Target, the protein component of ribonuclease P from Hyphomicrobiales: MKTLKKRSEFLAVAKGVRAARRAFVLQSKCDPDSTCEPRVGYTVTKRTGNSPERNRIRRRLRAAIAAVGADAARPGCDYVLVGRRAALDISFSELKKDLAAGFKRVHNGPDTPKTPGHAARGSRQPATTAGRNAVGPDPR

Starting design, a 64-residue minibinder: MDAEMFEEFLDYLYDRFERRYKRYLRENGLDEEEYENLLQMYLWAEEHYPEEFERVERRFERMQ

In silico complex, binder last:
């Protein structure tokens, strides 16, 4: 998967959709009119760990992208993975599962943290306990 | 600025804006885990402290 190379590319993605997971934050910015190959950038800053720890995080995130990214990433989209300390010791199987889930999350909603149909509207899913769909199903 | 230098700049910014950024996160009810997303801190600092941000950036560039 191609990589981001410049500050401006990282900042453009930072203005896009975000999904926080245990081992990383995944961010995306997509151009619906572009068919360019997807690109990915990585940031693992000093607050996350010492130099060997940061290098391990970078290696694990790159490996997870190599395993999951070809199927999950979309043309016209740029992505950034912000490494988190949990990436040091999370199992690689769990890291891949979280990355796949992160891609689904950032692709399902532009910048809306809430469901378009609201949690209470047509969906009684526990994961929607925030957002109140006080609309139709509410007693009031 | 290439990706590696940019990552170093994010750390440099954090040293300057850490306390204010953490306060901003708390006051706006943002997830504590956003502390590890220094790209958002970059955008926030540039928006809320544009003149200081410029001075910090210039100082960083002179150190390179």
């Amino acid at each position: 998967m191609k990589t981001l190379k410049k500050r401006s590319e990282f900042l453009a993605v930072a203005k896009g959709v975000r999904a926080a997971r245990r081992a990383f934050v995944l961010q995306s910015k997509c151009d619906p009119d572009s068919t360019c190959e997807p690109r990915v950038g990585y940031t693992v800053t000093k607050r996350t760990g010492n130099s060997p720890e940061r290098n391990r995080i970078r290696r694990r995130l790159r490996a997870a992208i190599a395993a999951v990214g070809a199927d999950a990433a979309r043309p016209g989209c740029d992505y950034v993975l912000v490494g988190r300390r949990a990436a040091l010791d999370i199992s690689f199987s769990e890291l891949k599962k979280d990355l796949a889930a992160g891609f689904k999350r950032v692709h399902n909603g532009p910048d809306t943290p809430k469901t378009p149909g609201h949690a209470a509207r047509g969906s009684r899913q526990p994961a929607t306990t925030a957002g109140r769909n006080a609309v139709g199903p509410d007693p009031r | 600025m290439d990706a590696e230098m940019f990552e170093e700049f994010l750390d440099y910014l954090y040293d300057r804006f850490e306390r204010r950024y953490k306060r901003y996160l708390r006051e706006n009810g943002l997830d504590e885990e956003e502390y590890e997303n220094l790209l958002q801190m970059y955008l926030w600092a540039e928006e809320h402290y544009p003149e200081e941000f410029e001075r910090v950036e210039r100082r960083f560039e002179r150190m390179q």

The site is rich in positive charge. On the target, Arg7, Phe10, Leu11, Ala14 and Lys15 form a helical surface beside strands carrying Arg18, Gln27, Val80 and Val82. Nearby, a loop through Val44 and Thr45 leads to Lys46 and Arg47. The starting binder lays its first helix along target Phe10, Thr45 and Arg47, and its second against target Leu11, Ala14 and Arg18.

All structures and binding outcomes here are computational estimates, and none has been measured. Each trial modifies the running best, initially the starting design, and is compared with it. Substitutions always refer to the binder.

## Trial 1: Position 33

What does Glu33→Pro do in the loop between the binder's first two helices?

Result: Predicted binding is stronger. Glu33 only grazes target Ala20 and Arg84, whereas proline packs against Arg84. Its ring restricts the backbone and may hold the loop in a suitable shape. The gain comes even though binder Glu34 and Glu36 lose their salt bridges to target Arg18 and Arg84, and binder Leu10 leaves target Thr45. Pro33 joins the running best.

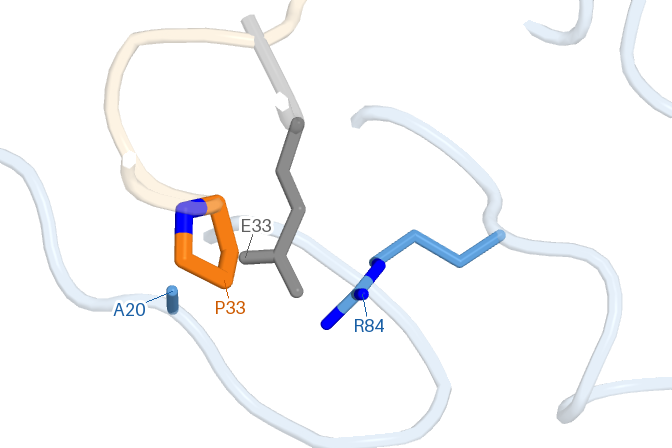
Glu33→Pro beside target Ala20 and Arg84, with the old side chain gray, the new one orange and target residues blue. Here and below, any dashes link polar atoms that lie close in one sampled model; the text counts only contacts that most of the models share.

## Trial 2: Positions 39 and 57

How does the design fare with Leu39→Val in helix 2 and Glu57→Leu in helix 3?

Result: It scores far below the running best. Valine still packs on target Ala14, but Leu57 cannot form the salt bridge that glutamate makes with target Arg7. The binder shifts, and its Gln40 loses a hydrogen bond to target Gln27. The missing charge pair is a plausible cause, although the shorter side chain at 39 may contribute. Neither substitution is kept.

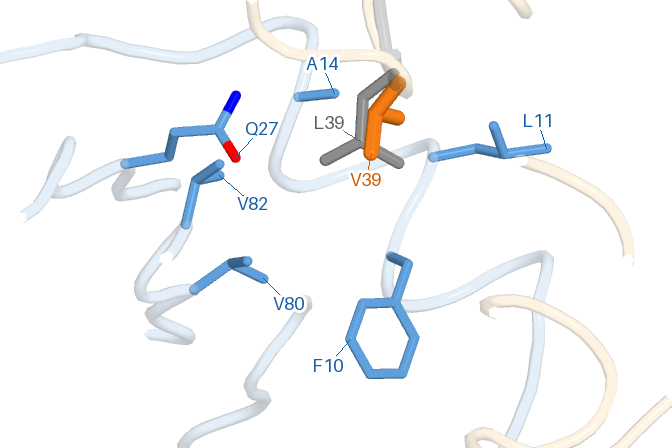
Leu39→Val among target Phe10, Leu11, Ala14, Val80 and Val82.

## Trial 3: Position 42

What follows from Tyr42→His in helix 2?

Result: Predicted affinity is essentially unchanged. Like tyrosine, histidine hydrogen-bonds to target Arg7 and packs on Leu11, though it gives up the packing against Arg7. A smaller polar ring appears able to do the main work here. The running best retains Tyr42.

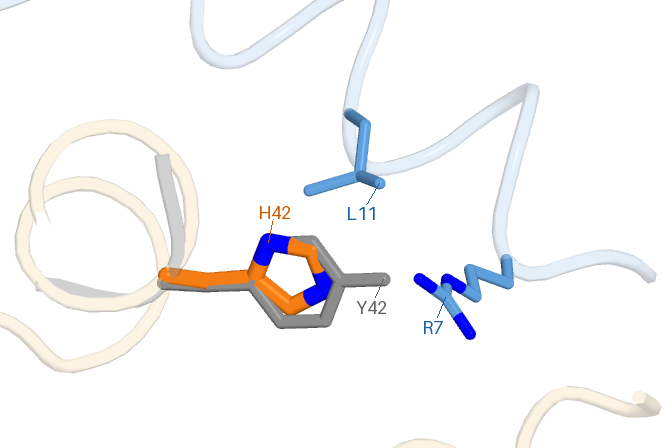
Tyr42→His next to target Arg7 and Leu11.

## Trial 4: Positions 14, 32 and 56

What is the combined effect of Tyr14→Ile, Glu32→Arg and Val56→Ala?

Result: Predicted affinity increases. Isoleucine takes over tyrosine's packing on target Arg47, and binder Glu18, further along helix 1, now packs on that arginine too. A more compact residue at 14 may leave room for both. Positions 32 and 56 have no lasting target contact before or after, but could act through charge or folding, so no single substitution earns the credit. All three are carried forward.

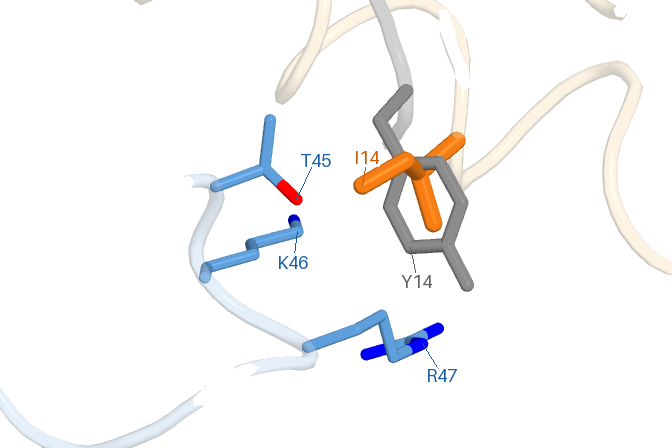
Tyr14→Ile beside target Thr45, Lys46 and Arg47.

## Trial 5: Positions 18 and 42

How does the calculation treat Glu18→Met in helix 1 together with Tyr42→Met in helix 2?

Result: The pair is heavily disfavored, and no reliable binding arrangement emerges. In the running best, Glu18 forms a salt bridge with target Arg47, while Tyr42 hydrogen-bonds to target Arg7 and packs on Arg7 and Leu11. Methionine offers neither a negative charge nor a good hydrogen-bonding group. Removing partners for both arginines may explain the loss, and both substitutions are dropped.

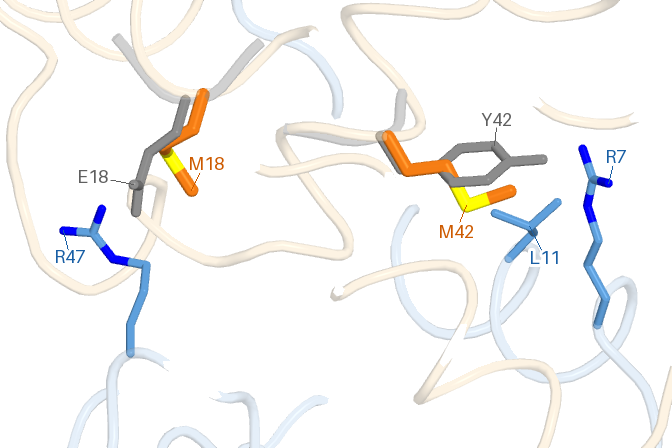
Tyr42→Met and Glu18→Met with target Arg7, Leu11 and Arg47.

## Trial 6: Position 9

What happens with Phe9→Asp in helix 1?

Result: Predicted binding is much weaker, and the binder cannot be placed with confidence. Phe9 only brushes target Arg7, so its contacts do not explain this. The ring may support the binder's own fold, which aspartate, a charged residue and poor helix former, could upset. Phe9 stays.

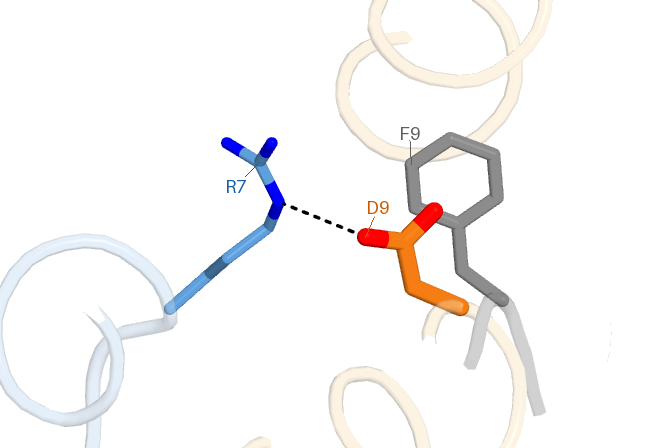
Phe9→Asp near target Arg7.

## Trial 7: Position 24

How does Tyr24→Asn, late in helix 1, affect the design?

Result: The variant scores far below the running best and has no dependable placement. Tyr24 packs on Pro116 and hydrogen-bonds to the backbone of Gly117, both in the target's C-terminal tail. Asparagine is probably too short to reproduce these contacts, and may also pack less well within the binder. Tyr24 is retained.

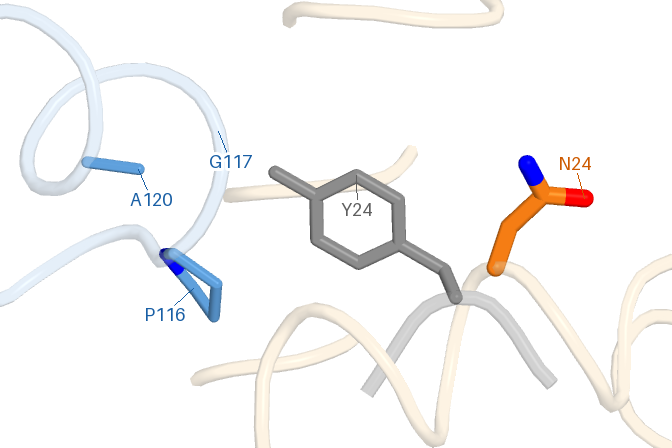
Tyr24→Asn near target Pro116, Gly117 and Ala120, with the variant superimposed on the earlier design's pose.

## Trial 8: Positions 37 and 47

What comes of Asn37→Gln in the loop and Glu47→Lys in helix 2?

Result: Predicted affinity decreases sharply. Asn37 packs on target Val82, while the longer glutamine meets Val25 instead. Lys47 loses glutamate's hydrogen bond to target His118 and brings positive charge to an already basic partner. Binder Pro33, Glu34 and Gln40 also lose contacts with target Arg84, Ala20 and Gln27, respectively. This suggests a disturbed loop region, though either substitution could be responsible. Both are discarded.

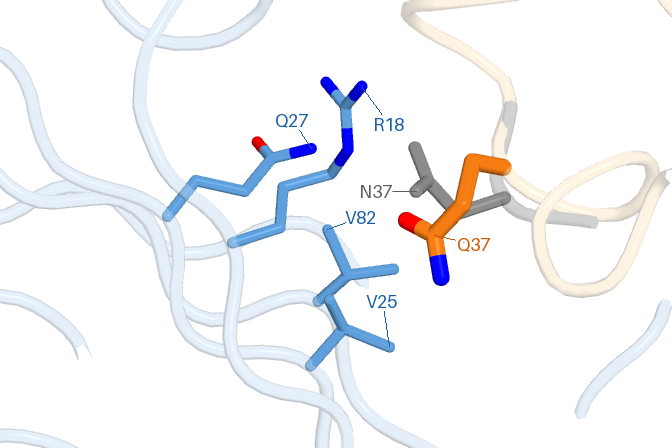
Asn37→Gln among target Arg18, Val25, Gln27 and Val82.

## Trial 9: Position 1

What does Met1→Arg do at the binder's N-terminus?

Result: The calculation strongly disfavors it. Met1 packs on target Arg7 and forms a backbone-to-backbone hydrogen bond with it, while arginine makes no lasting contact. Binder Phe9 now packs on Arg7, but binder Gln40 loses its hydrogen bond to target Arg18. Methionine's nonpolar chain probably helps hold the terminus in place, so a substitution can cost even a backbone interaction. Met1 stays.

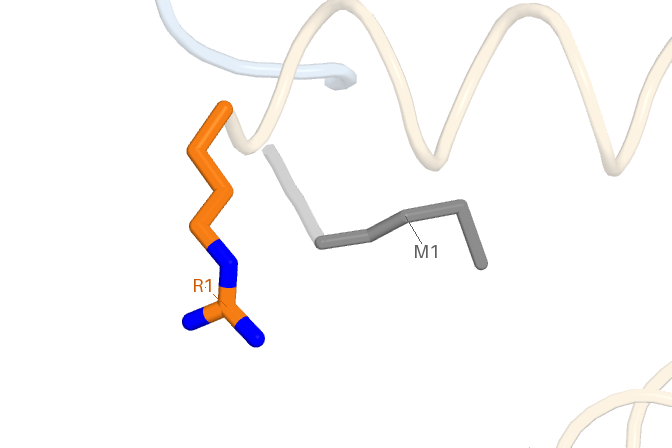
Met1→Arg with the old binder superimposed on the new pose and no target residue close enough to be drawn.

## Trial 10: Positions 40, 43 and 48

How does helix 2 respond to Gln40→Phe, Leu43→Tyr and His48→Ser?

Result: Predicted binding is far weaker. Gln40 hydrogen-bonds to target Arg18, Gln27 and the backbone of Ala14. Phenylalanine loses these bonds and only packs, on target Arg18, Thr115 and Pro116. Leu43 rests on target Ala14 and Lys15, whereas tyrosine trades Ala14 for packing and a hydrogen bond at Leu11. Position 48 has no steady contact in either form.

The binder shifts, and its Pro33 and Glu34 lose their packing. Larger rings seem a poor exchange for the glutamine's polar network, although the effects cannot be separated. None is kept.

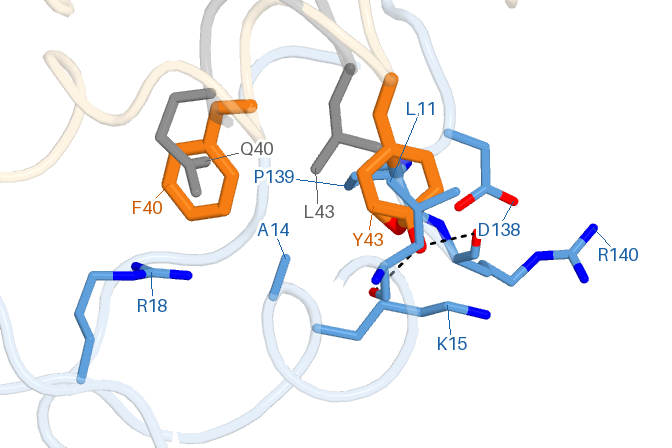
Gln40→Phe and Leu43→Tyr with target Leu11, Ala14, Lys15 and Arg18.

## Trial 11: Position 14

What is the effect of Ile14→Val in helix 1?

Result: The variant scores about level with the running best. Isoleucine packs on target Arg47, while the shorter valine only skims Thr45. That packing therefore seems dispensable, and either branched hydrophobic residue appears to suit the position. Ile14 remains.

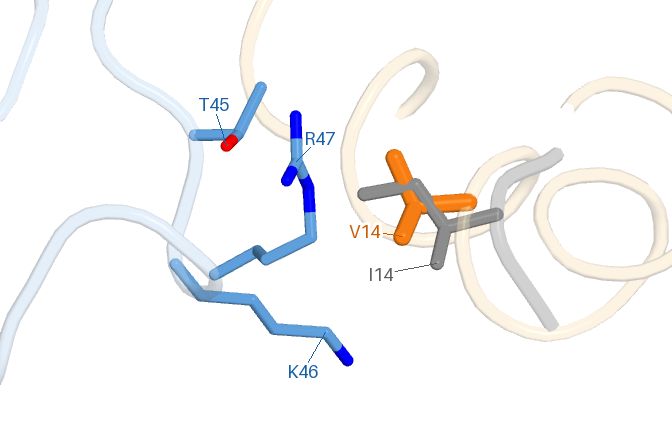
Ile14→Val beside target Thr45, Lys46 and Arg47.

## Trial 12: Positions 2, 7 and 14

What happens when Asp2→Trp, Glu7→Val and Ile14→Tyr are combined?

Result: Predicted affinity decreases greatly. Trp2 packs on target Lys5, which aspartate hardly reaches. Val7 packs on target Thr43 and Thr45 but loses glutamate's salt bridge to Arg58 and its hydrogen bond to the Val44 backbone. Tyr14 adds a hydrogen bond to target Arg47, while binder Glu18 loses its packing and salt bridge there. The new contacts apparently cannot repay the lost charge pairs, and the set is dropped.

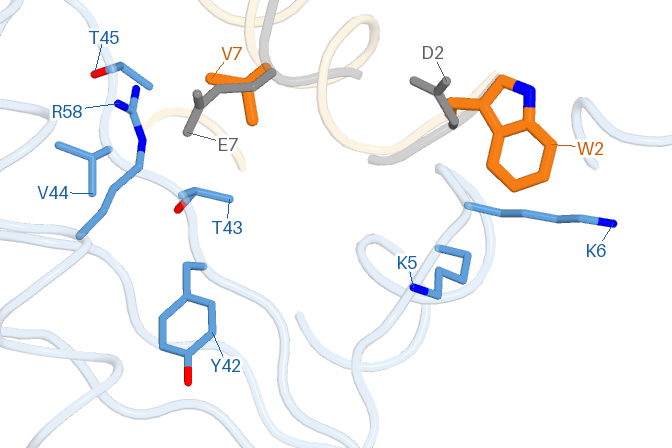
Glu7→Val and Asp2→Trp with target Lys5, Thr43, Val44, Thr45 and Arg58.

## Trial 13: Positions 24, 37 and 42

How do Tyr24→Trp, Asn37→Gln and Tyr42→His fare together?

Result: They score far below the running best, and no trustworthy complex is predicted. The original residues contact the target's tail, Val82, and Arg7 and Leu11, respectively. His42 is tolerated alone in trial 3, so suspicion falls more on the bulkier Trp24 or on Gln37, which also appears in trial 8. Neither is tested alone, and the running best is unchanged.

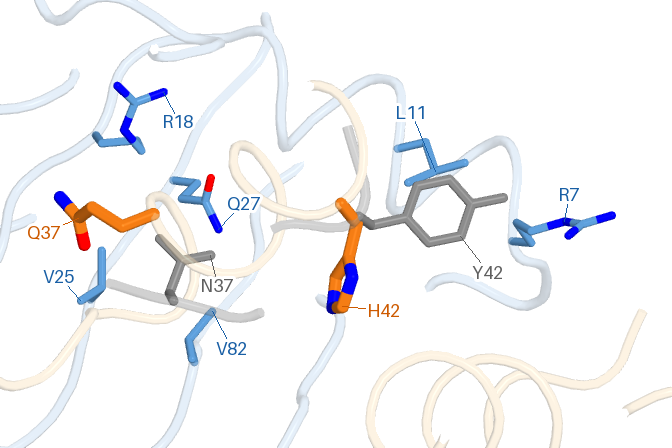
Tyr42→His and Asn37→Gln near target Arg7, Leu11, Val25 and Val82, with the variant superimposed on the earlier design's pose.

## Trial 14: Positions 14 and 44

What follows from Ile14→Tyr in helix 1 and Trp44→Phe in helix 2?

Result: Predicted binding is weaker. Tyrosine packs on target Arg47 as isoleucine does, but binder Glu18 stops packing there and the binder shifts. Together with trials 4 and 12, this suggests that the ring competes with Glu18 for the arginine. Phe44 also loses tryptophan's light touch on target Thr115 and may share the blame. Neither is adopted.

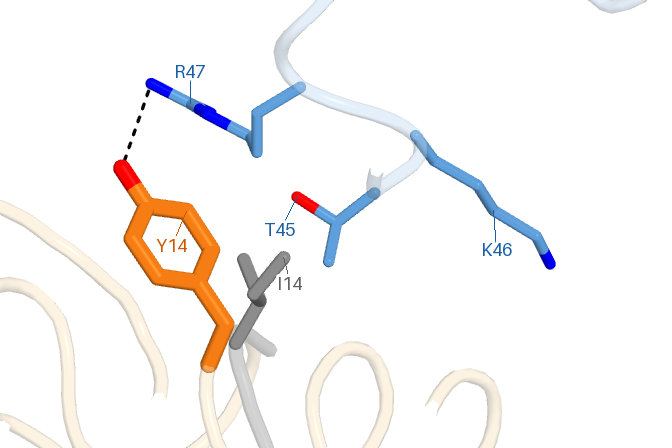
Ile14→Tyr beside target Thr45, Lys46 and Arg47.

## Trial 15: Positions 3, 11 and 25

What do Ala3→Lys, Asp11→Glu and Leu25→Val do along helix 1?

Result: The combination is strongly disfavored by the calculation. Lys3 keeps alanine's contacts with target Lys5 and Phe10 and adds a hydrogen bond to the backbone of target Tyr42. Glu11 keeps aspartate's contacts with target Thr45 and Lys46 and adds a hydrogen bond to Thr45. However, Val25 loses leucine's packing on target Pro116, the binder shifts, and its Glu18 stops packing on target Arg47. The longer side chains may displace the helix, though the contacts do not identify a cause. All three are discarded.

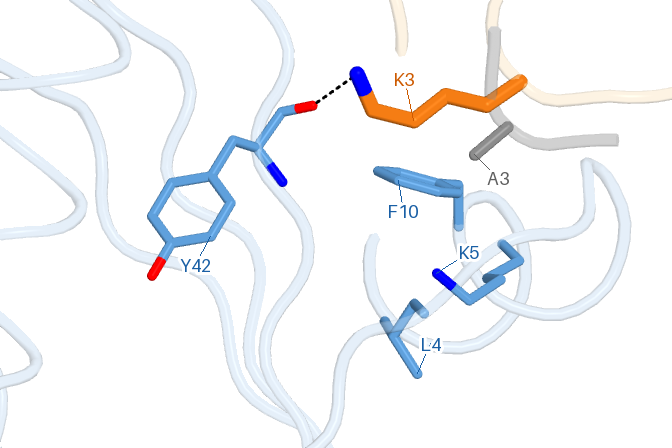
Ala3→Lys among target Leu4, Lys5, Phe10 and Tyr42.

## Trial 16: Positions 8 and 38

How does the design respond to Glu8→Arg in helix 1 and Leu38→Pro at the start of helix 2?

Result: It scores above the running best. Proline keeps leucine's packing on target Thr45 and adds Val82. Proline is often comfortable in a helix's first turn, and here its compact ring may fit the target's surface well. Position 8 has no steady target contact with either residue, but an indirect contribution remains possible. Both substitutions are carried forward.

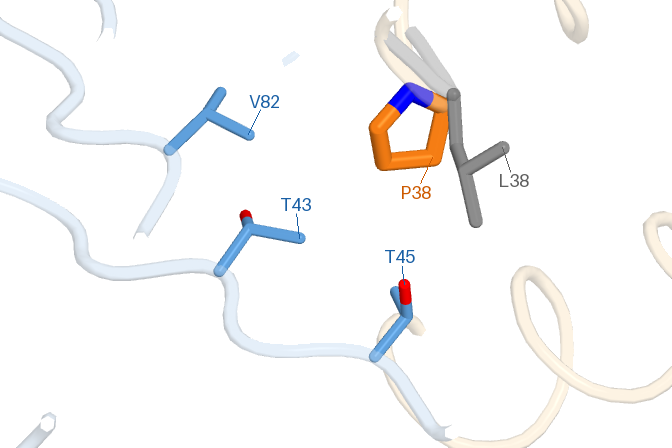
Leu38→Pro beside target Thr43, Thr45 and Val82.

## Trial 17: Positions 1, 9 and 43

What is the outcome of Met1→Gln, Phe9→Glu and Leu43→Ile?

Result: Predicted affinity decreases. Gln1 loses methionine's packing and backbone hydrogen bond at target Arg7, as arginine does in trial 9. Glu9 forms a salt bridge with Arg7, which phenylalanine only brushes, but binder Tyr42 loses its hydrogen bond there. Ile43 preserves the packing on target Ala14 and Lys15. Elsewhere, binder Asp15 pairs with target Arg47 and binder Leu39 leaves target Val80. The new salt bridges seem not to offset the losses, and none of the substitutions is kept.

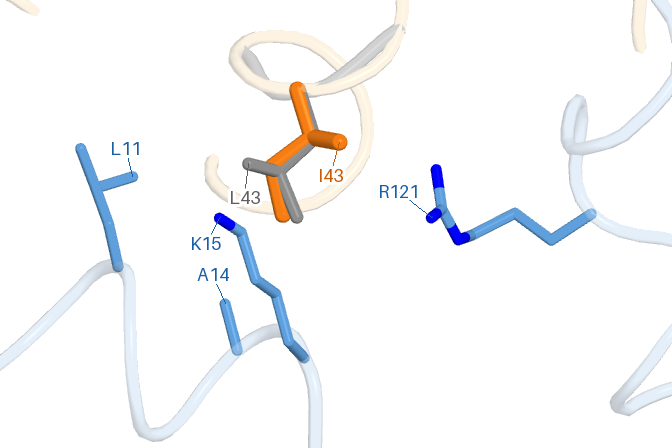
Leu43→Ile near target Leu11, Ala14 and Lys15, with the old binder superimposed on the new pose.

## The final design

The best design overall comes from trial 16: MDAEMFERFLDYLIDRFERRYKRYLRENGLDRPEYENPLQMYLWAEEHYPEEFERAERRFERMQ

It carries Glu8→Arg, Tyr14→Ile, Glu32→Arg, Glu33→Pro, Leu38→Pro and Val56→Ala. Its predicted binding is far stronger than the starting design's, and its interface is modelled with confidence.

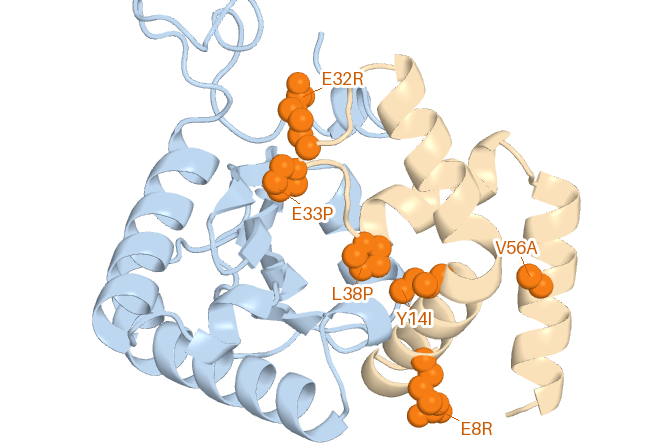
The final complex, with the target pale blue, the binder pale orange and side chains that differ from the start as orange spheres.

## What this target wants

The predictions favor acidic side chains placed against particular basic residues. Binder Glu7 pairs with target Arg58, Glu18 with Arg47, Glu57 with Arg7 and Asp15 with Lys46. Binder Asp11 hydrogen-bonds to the target's Lys46 backbone, and Gln40 links target Ala14, Arg18 and Gln27. Making Glu7, Glu18, Glu57 or Gln40 nonpolar is disfavored, though each is tested only alongside other substitutions.

Target Arg7 is also held by binder Met1 and by a polar ring at 42, either tyrosine or histidine. Binder Ala3 and Phe6 cover target Phe10, while Leu39 and Leu43 pack on target Ala14. The calculation favors a compact hydrophobic residue at binder position 14 and proline at 33, and the best design places another proline at 38, against target Thr45 and Val82.

The predictions argue against polar replacements for binder Met1, an acid in place of Phe9, and replacing Tyr24, even though the last two lie outside the final design's main contacts. Extra contacts bring no predicted gain in these trials when they come with a shifted binder or the loss of its existing partners for target Arg7, Arg47 or Arg58.